The starting design was an 86-residue minibinder of three helices, set against a HIRAN domain-containing protein from Bacteroidota.

Target sequence, possibly one domain of the full protein: MNESILPVSPGLLALLSNAETGVIPFTQEIFLLEIDIAGTNHCKEIETVENQIVKEKMLSMKREPDNKFDEYAIAIYCEHVRVGYVPAKLNLVCSRLMDAGKLFFCRVVEKEWEMKWLRITANVYMVE

Starting binder sequence: SPEIEAERERLRREAFRLFAEADRLLAEVRAGNISREMILAFLRTYREYKVKRKRLAELSDEEGRAKIPKLEAEIRKIDEFIAELQ

Predicted complex (target, then binder):
Amino acid sequence: MNESILPVSPGLLALLSNAETGVIPFTQEIFLLEIDIAGTNHCKEIETVENQIVKEKMLSMKREPDNKFDEYAIAIYCEHVRVGYVPAKLNLVCSRLMDAGKLFFCRVVEKEWEMKWLRITANVYMVE
Amino acid sequence: SPEIEAERERLRREAFRLFAEADRLLAEVRAGNISREMILAFLRTYREYKVKRKRLAELSDEEGRAKIPKLEAEIRKIDEFIAELQ
Repeated sequence: MNESILPVSPGLLALLSNAETGVIPFTQEIFLLEIDIAGTNHCKEIETVENQIVKEKMLSMKREPDNKFDEYAIAIYCEHVRVGYVPAKLNLVCSRLMDAGKLFFCRVVEKEWEMKWLRITANVYMVE
Repeated sequence: SPEIEAERERLRREAFRLFAEADRLLAEVRAGNISREMILAFLRTYREYKVKRKRLAELSDEEGRAKIPKLEAEIRKIDEFIAELQ
């Protein structure tokens, strides 16, 4: 243990080394639901980021209130590439919370090629 | 207003990027890359994240704005930790 090289207060050290708190101090990742990302076969650029879609990767979520087919649509991105949507059957509560200002993201659970389309399973979280 | 919604969307994107970067930095520190530089990088990134969250709250409804005092207290605590290391 090389404590003499690192001049941090006990409070800071405890905060940084506390593995039983949330991922980041003063923050909770609240698990809401597990999804299979919808419409991955309609995302032509998904192949450019597929190798980054690995277990635990954080994917961003963006509301599309102007979506002509679903006013509750939530697009999912890996980097700057859309990789699909939150399934429409599951998006209402998340959409309302995002519109209320809550920060959302998802983490990849697994991926698997199904003949001609990529199935991506992810856990959706809200940040408190 | 379209201008406010565009600004909120920009801030959400920035907040996500900062949160994801802070997550990576903290994971490195917890994995044993414990240095003054790494801890400061984490604290400064996380501070910027909280600033973006505060700005989002300022552009929100009354419920969102009610979160500002807690965000300000968190930023002050982060600043105390940064000062300890400088």

The binder's first helix lay across the target's strands, with Phe16 and Phe19 against target Met58 and Phe105. Its second helix followed the target loop from Ile24 to Thr27 and reached target Leu103. Its third helix touched target Phe26 and rested Phe81 on a target helix, at Leu12 and Leu15. Binding was never measured, and every structure and outcome described here came from computational prediction.

The first variant changed Ala22 to Gly and Arg53 to Glu, and was predicted to stick to the target about as well as the starting design. Ala22 had only grazed target Ile24, while Arg53 had leaned on target Leu103. Neither replacement kept a steady contact, and hydrogen bonds to target Phe26 and Thr27 disappeared, at little apparent cost. The start remained the working design, the base for further changes.

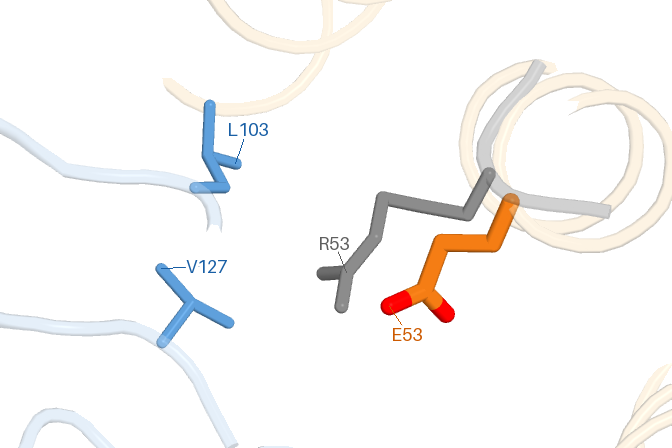
Arg53 to Glu, with the old side chain in gray, the new one in orange, and target Leu103 and Val127 in blue. Here and below, any dashes link polar atoms that lie close in one sampled model; the text follows the consensus of the predictions, so the two can differ.

The variant with Phe19 to Trp and Glu74 to Leu was a worse predicted binder than the working design. Phe19 had nestled among target Ile24, Thr27, Met58, Phe105 and Val127, and Glu74 against target Phe26. The variant could not be placed reliably. Tryptophan may have been too large for that site, though either change could have been responsible.

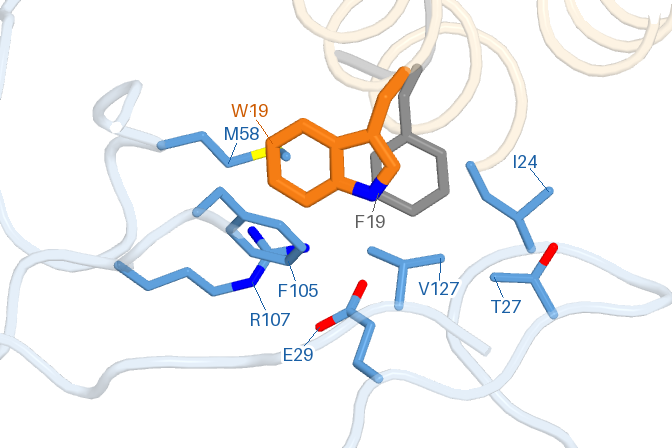
Phe19 to Trp, overlaid on the earlier design's pose, among target Ile24, Met58, Phe105 and Val127.

Changing Tyr46 to Leu and Arg53 to Phe greatly strengthened predicted binding. Tyr46 had lain along the target loop, hydrogen-bonding to Thr27 and the Pro25 backbone, whereas leucine only brushed it. Phe53 kept the contact with target Leu103. A nonpolar ring plausibly suited that leucine better than arginine had, and a smaller residue 46 may have eased the fit, but neither change was tested alone. This became the working design.

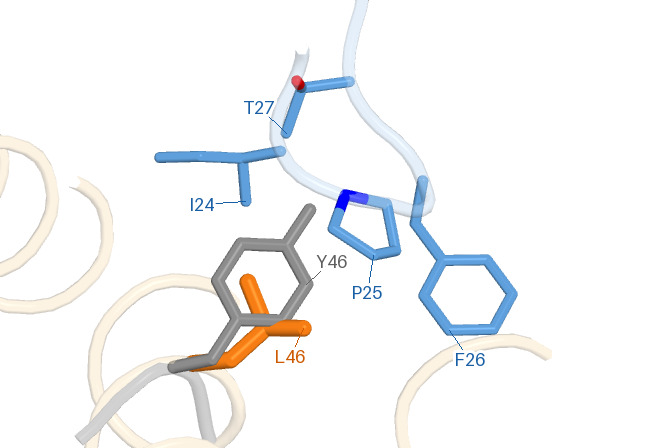
Tyr46 to Leu beside target Ile24, Pro25, Phe26 and Thr27.

The binder bearing Arg8 to Lys and Leu46 to Lys was expected to hold the target far less well than the working design. Arg8 had hydrogen-bonded to the backbone of target Asp99, and Leu46 had sat lightly by target Ile24, Pro25 and Phe26. No trustworthy arrangement emerged for the variant. One possible cause was the cost of burying a charge beside that nonpolar stretch.

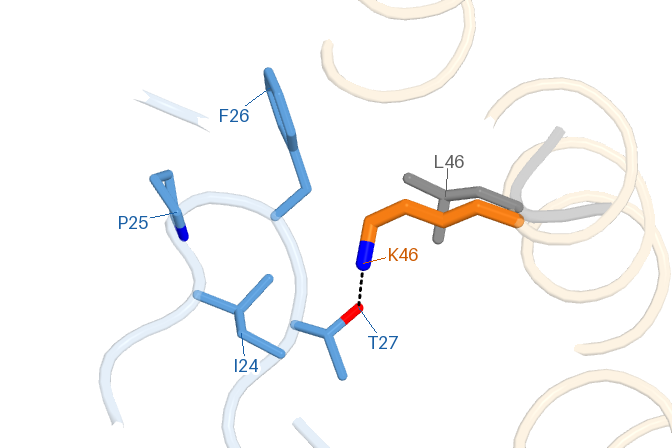
Leu46 to Lys, with target residues Ile24 through Thr27.

The Lys50 to Trp variant was, by prediction, a much poorer binder than the working design. Lys50 had touched target Phe26 and donated a hydrogen bond to its backbone. With tryptophan, the binder's placement became uncertain, suggesting that a bulky ring could not stand in for a slender chain with a polar tip.

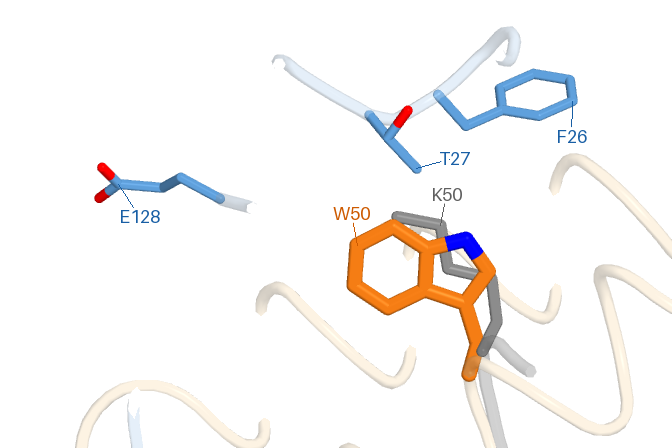
Lys50 to Trp, with target Phe26, Thr27 and Glu128.

The computed effect of Arg12 to Gln was to strengthen binding considerably. Arginine had hydrogen-bonded to the backbone of target Met98 and rested on target Leu103. Glutamine kept that bond, added one to the backbone of target Lys102, and settled against target Gly101. Its amide can both donate and accept hydrogen bonds, which probably suited this stretch of backbone. Binder Phe53 also reached target Val127. The change was carried forward.

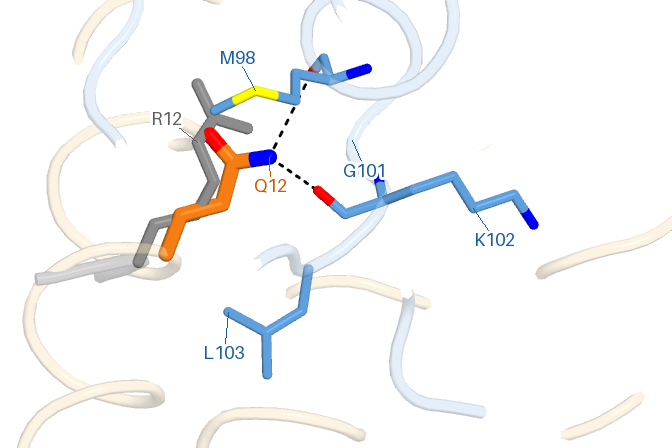
Arg12 to Gln near target Met98, Gly101, Lys102 and Leu103.

With Glu74 to Ile and Ile78 to Met, the binder was predicted to stick less well than the working design. Both positions touched target Phe26 before and after, while binder Lys77 lost its contact with that ring. Other contacts formed elsewhere, so the contacts offered no clear explanation.

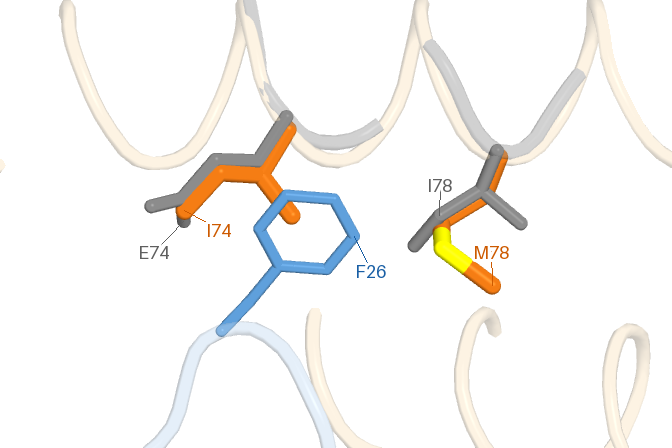
Glu74 to Ile and Ile78 to Met around target Phe26.

The variant with Asp23 to Ile and Ile34 to Asp was a better modelled binder than the working design. Position 23 gave up a salt bridge to target Arg107 but stayed against target Ile24 and Met58, nonpolar neighbors that likely preferred isoleucine. Position 34, in a binder loop, hardly met target Leu6 in either form. That pointed toward position 23 without proving it, and both changes entered the working design.

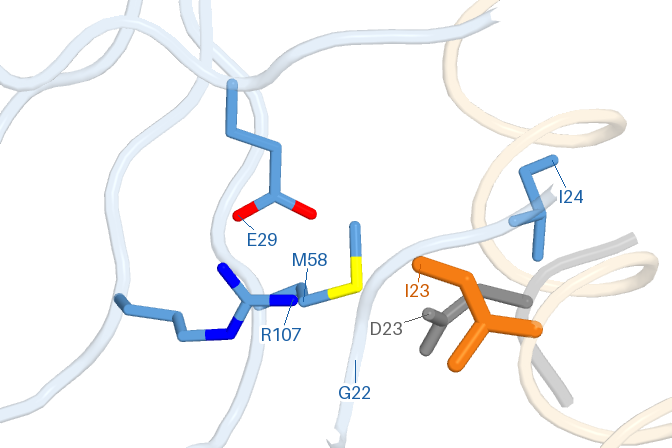
Asp23 to Ile among target Ile24, Glu29, Met58 and Arg107.

Together, Phe16 to Tyr and Lys50 to Arg sharply weakened predicted binding. Phe16 had covered target Met58, Leu59, Ser60 and Phe105, whereas tyrosine left Met58 and Leu59 and met target Leu103. Binder Gln12 also lost its bond to target Met98. Arg50 preserved the hydrogen bond to target Phe26, which made the tyrosine the likelier cause.

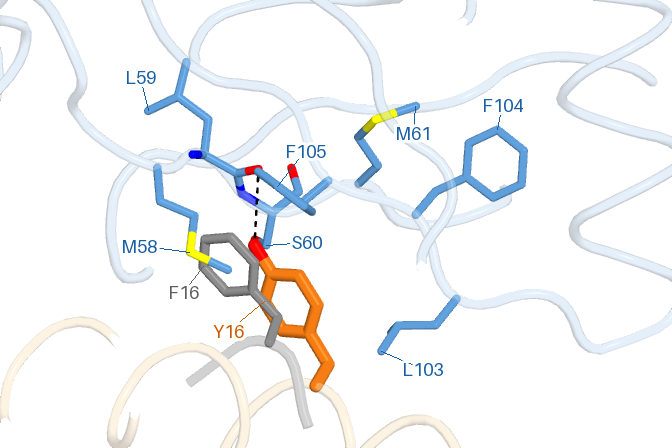
Phe16 to Tyr beside target Met58, Leu59, Ser60, Leu103 and Phe105.

The binder bearing Gln12 to Arg, a return to the starting residue, was computed to grip far more weakly than the working design. Arginine held the backbone of target Met98 but not that of Lys102, and binder Arg8 no longer lay against target Asp99 and Gly101. The preference for glutamine had now appeared in both directions.

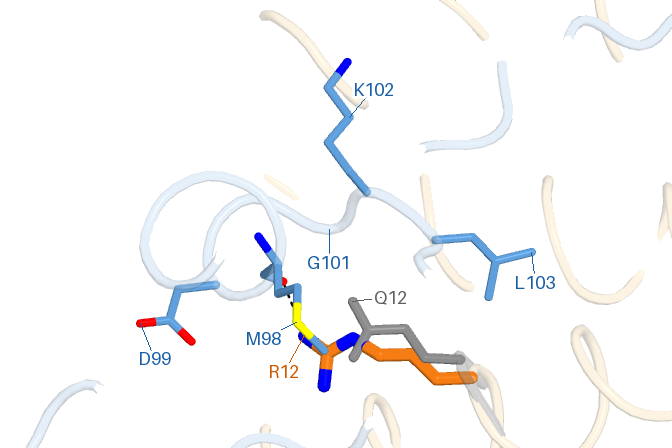
Gln12 to Arg near target Met98, Asp99, Gly101 and Lys102.

The Ala15 to Ile variant was a far worse predicted binder than the working design. Both side chains touched target Leu103, but farther along the first helix, Arg8 lost its packing against target Asp99 and Gly101. The larger, branched residue may have wedged the helix away where alanine had allowed a close approach.

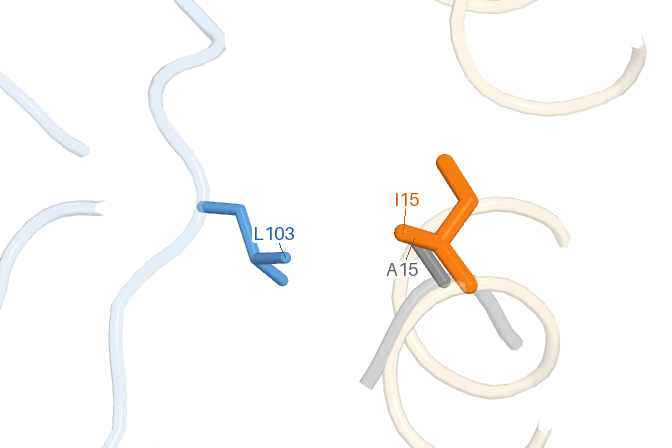
Ala15 to Ile against target Leu103.

On its own, Phe16 to Tyr greatly weakened modelled binding. The ring left target Met58, Leu59, Ser60 and Phe105 for Leu103, and binder Arg8 lost its hold on target Asp99 and Gly101. An added hydroxyl was thus enough without any change at position 50, perhaps because the site offered it neither room nor a hydrogen-bond partner.

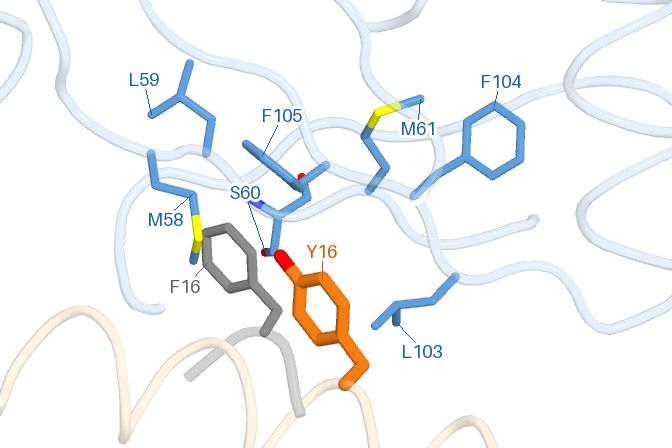
Phe16 to Tyr, with target Met58 through Met61 and Leu103 through Phe105.

The binder bearing Ser60 to Ile was expected to stick about as well as the working design. This binder loop residue traded a hydrogen bond to the backbone of target Ala100 for packing against target Ala100 and Gly101. The exchange seemed roughly even, and serine was retained.

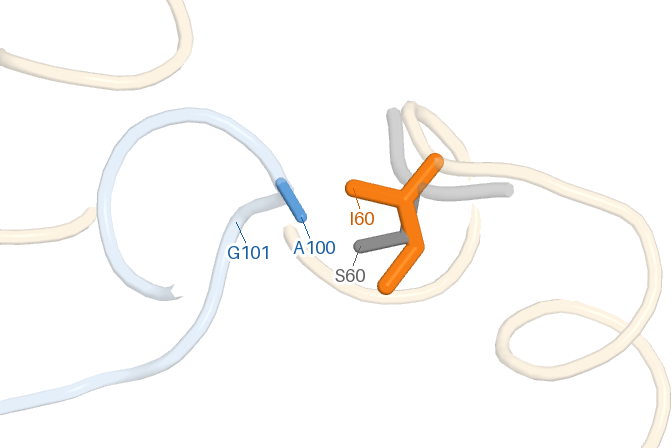
Binder Ser60 to Ile beside target Ala100 and Gly101.

The Lys50 to Tyr variant was predicted to be a much weaker binder than the working design. In place of lysine's bond to target Phe26, tyrosine lay against target Phe31 and bonded to its backbone. Binder Phe19 lost target Thr27, and binder Ala20 lost target Met58, suggesting that the binder had shifted. Like tryptophan, this ring seemed hard to accommodate.

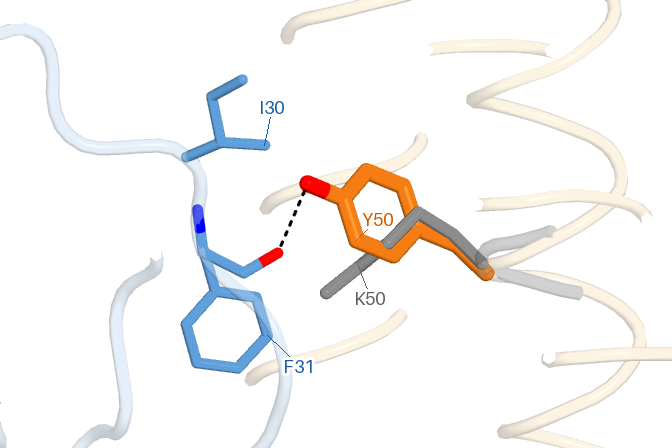
Lys50 to Tyr near target Ile30 and Phe31, with the earlier binder overlaid on the new pose.

Changing Phe16 to Ala and Ile23 to Tyr severely weakened computed binding. Alanine lost the ring's contacts on the target strands and only skimmed target Leu103, while binder Arg8 let go of target Asp99. Tyr23 kept its nonpolar neighbors and added hydrogen bonds to target Arg107 and the backbone of target Glu56. Those gains probably could not offset the missing phenylalanine, though Tyr23 was not tested separately.

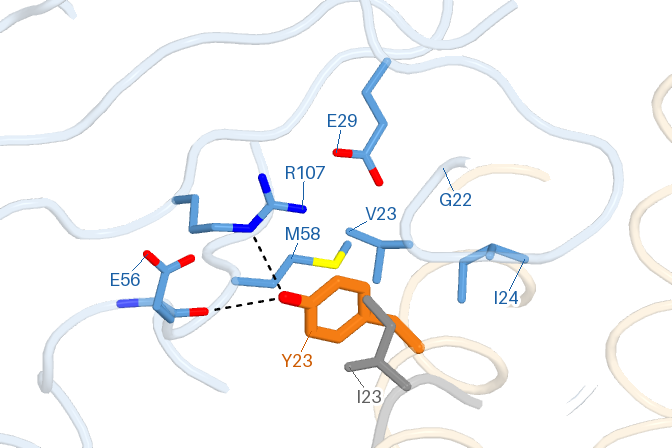
Ile23 to Tyr among target Val23, Ile24, Glu56, Met58 and Arg107.

With Lys67 to Leu and Glu74 to Asp, both in the third helix, the binder was modelled as sticking less well than the working design. Leucine removed a positive charge near target Lys102, but also the salt bridge to target Glu128. Asp74 still touched target Phe26. The bridge may have been worth more than the relief from repulsion, although every variant that altered Glu74 also fared worse.

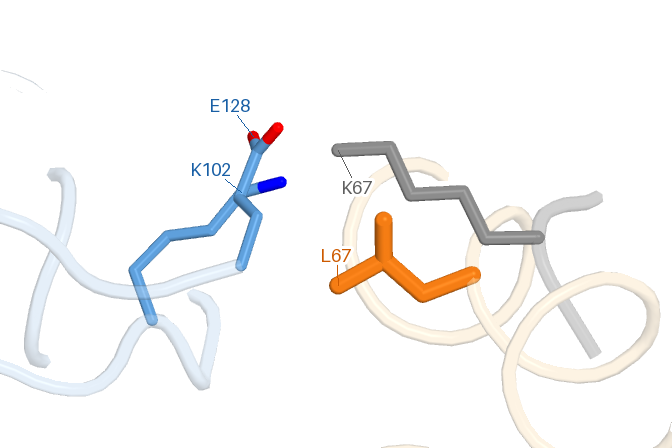
Lys67 to Leu near target Lys102 and Glu128.

The variant with Arg8 to Lys and Phe19 to Arg was a poorer predicted binder than the working design. Lys8 kept the backbone bond to target Asp99 but lost arginine's packing. Arg19 formed a salt bridge with target Glu29 while giving up target Thr27, Met58 and Phe105. The new charge pair apparently did not repay the lost packing.

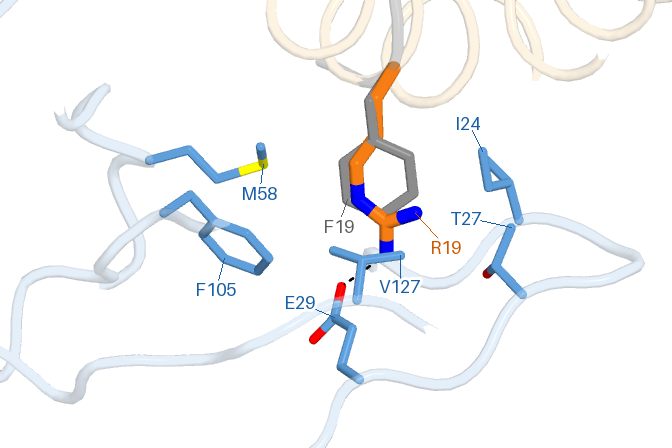
Phe19 to Arg among target Ile24, Glu29, Met58, Phe105 and Val127.

The predicted effect of Arg8 to Leu with Gln12 to Arg was to weaken binding greatly. Leu8 could not make the side-chain hydrogen bond to target Asp99 and scarcely reached it, and Arg12 again missed target Lys102. Since Gln12 to Arg alone had caused a large loss, the leucine's share was unclear.

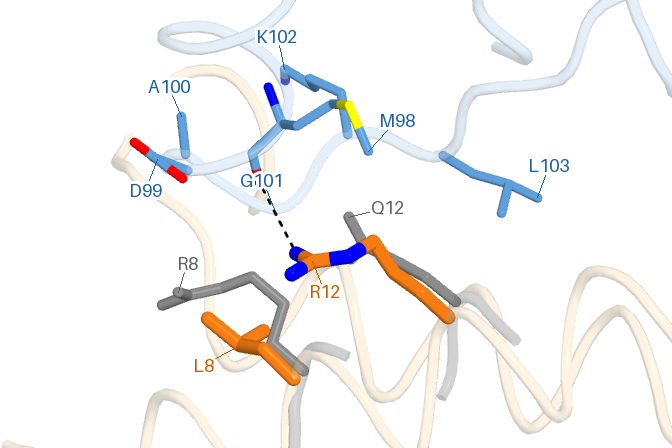
Arg8 to Leu and Gln12 to Arg along target Met98 through Leu103.

The binder bearing Arg8 to Gly and Phe53 to Arg was expected to stick less well than the working design. Glycine, which also tends to destabilize helices, made no lasting contact where Arg8 had held target Asp99 and Gly101. Arg53 stayed on target Leu103 and bonded to the backbone of target Val127, but lost the ring's packing against target Val127 and Glu128. Either loss could have contributed.

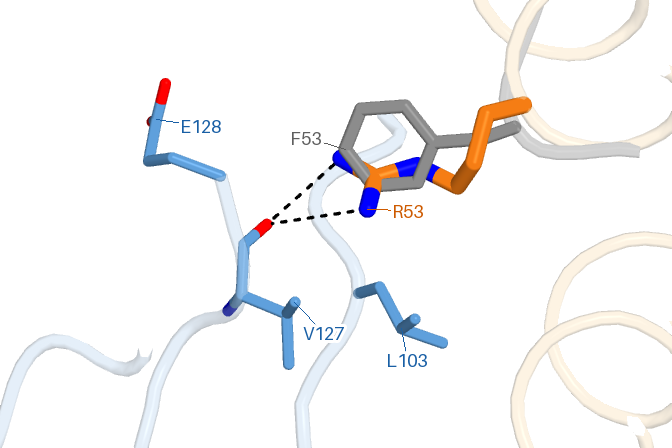
Phe53 to Arg beside target Leu103, Val127 and Glu128.

The best design overall carried Arg12 to Gln, Asp23 to Ile, Ile34 to Asp, Tyr46 to Leu and Arg53 to Phe. It was predicted to bind far better than the start, with a confidently modelled interface.

Final binder sequence: SPEIEAERERLQREAFRLFAEAIRLLAEVRAGNDSREMILAFLRTLREYKVKFKRLAELSDEEGRAKIPKLEAEIRKIDEFIAELQ

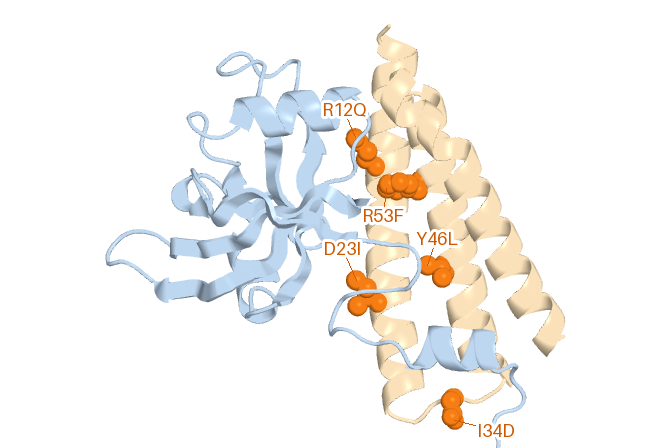
The final complex, with the target in pale blue, the binder in pale orange, and side chains that differ from the start as orange spheres.

Against this target, the predictions favored a nonpolar core on the binder's first helix: phenylalanine at 16 and 19 over target Met58 and Phe105, and a small alanine at 15 beside target Leu103. They also favored Ile23 and Leu46 against target Ile24, and Phe53 against target Leu103 and Val127, though each arrived in a paired change. Binder Phe42, Phe81 and Leu85 covered the target helix around Leu12 and Leu16, but were never varied.

Around that core, the predictions favored polar side chains that reached the target's backbone. The clearest case was Gln12 at target Met98 and Lys102, followed by Lys50 at target Phe26 and, less certainly, Arg8 at target Asp99. They argued against arginine at 12, extra bulk at 15, tyrosine at 16 and aromatic rings at 50. On the weaker evidence of paired changes, they also discouraged alanine at 16, tryptophan or arginine at 19, lysine at 46, and replacing Lys67 or Glu74.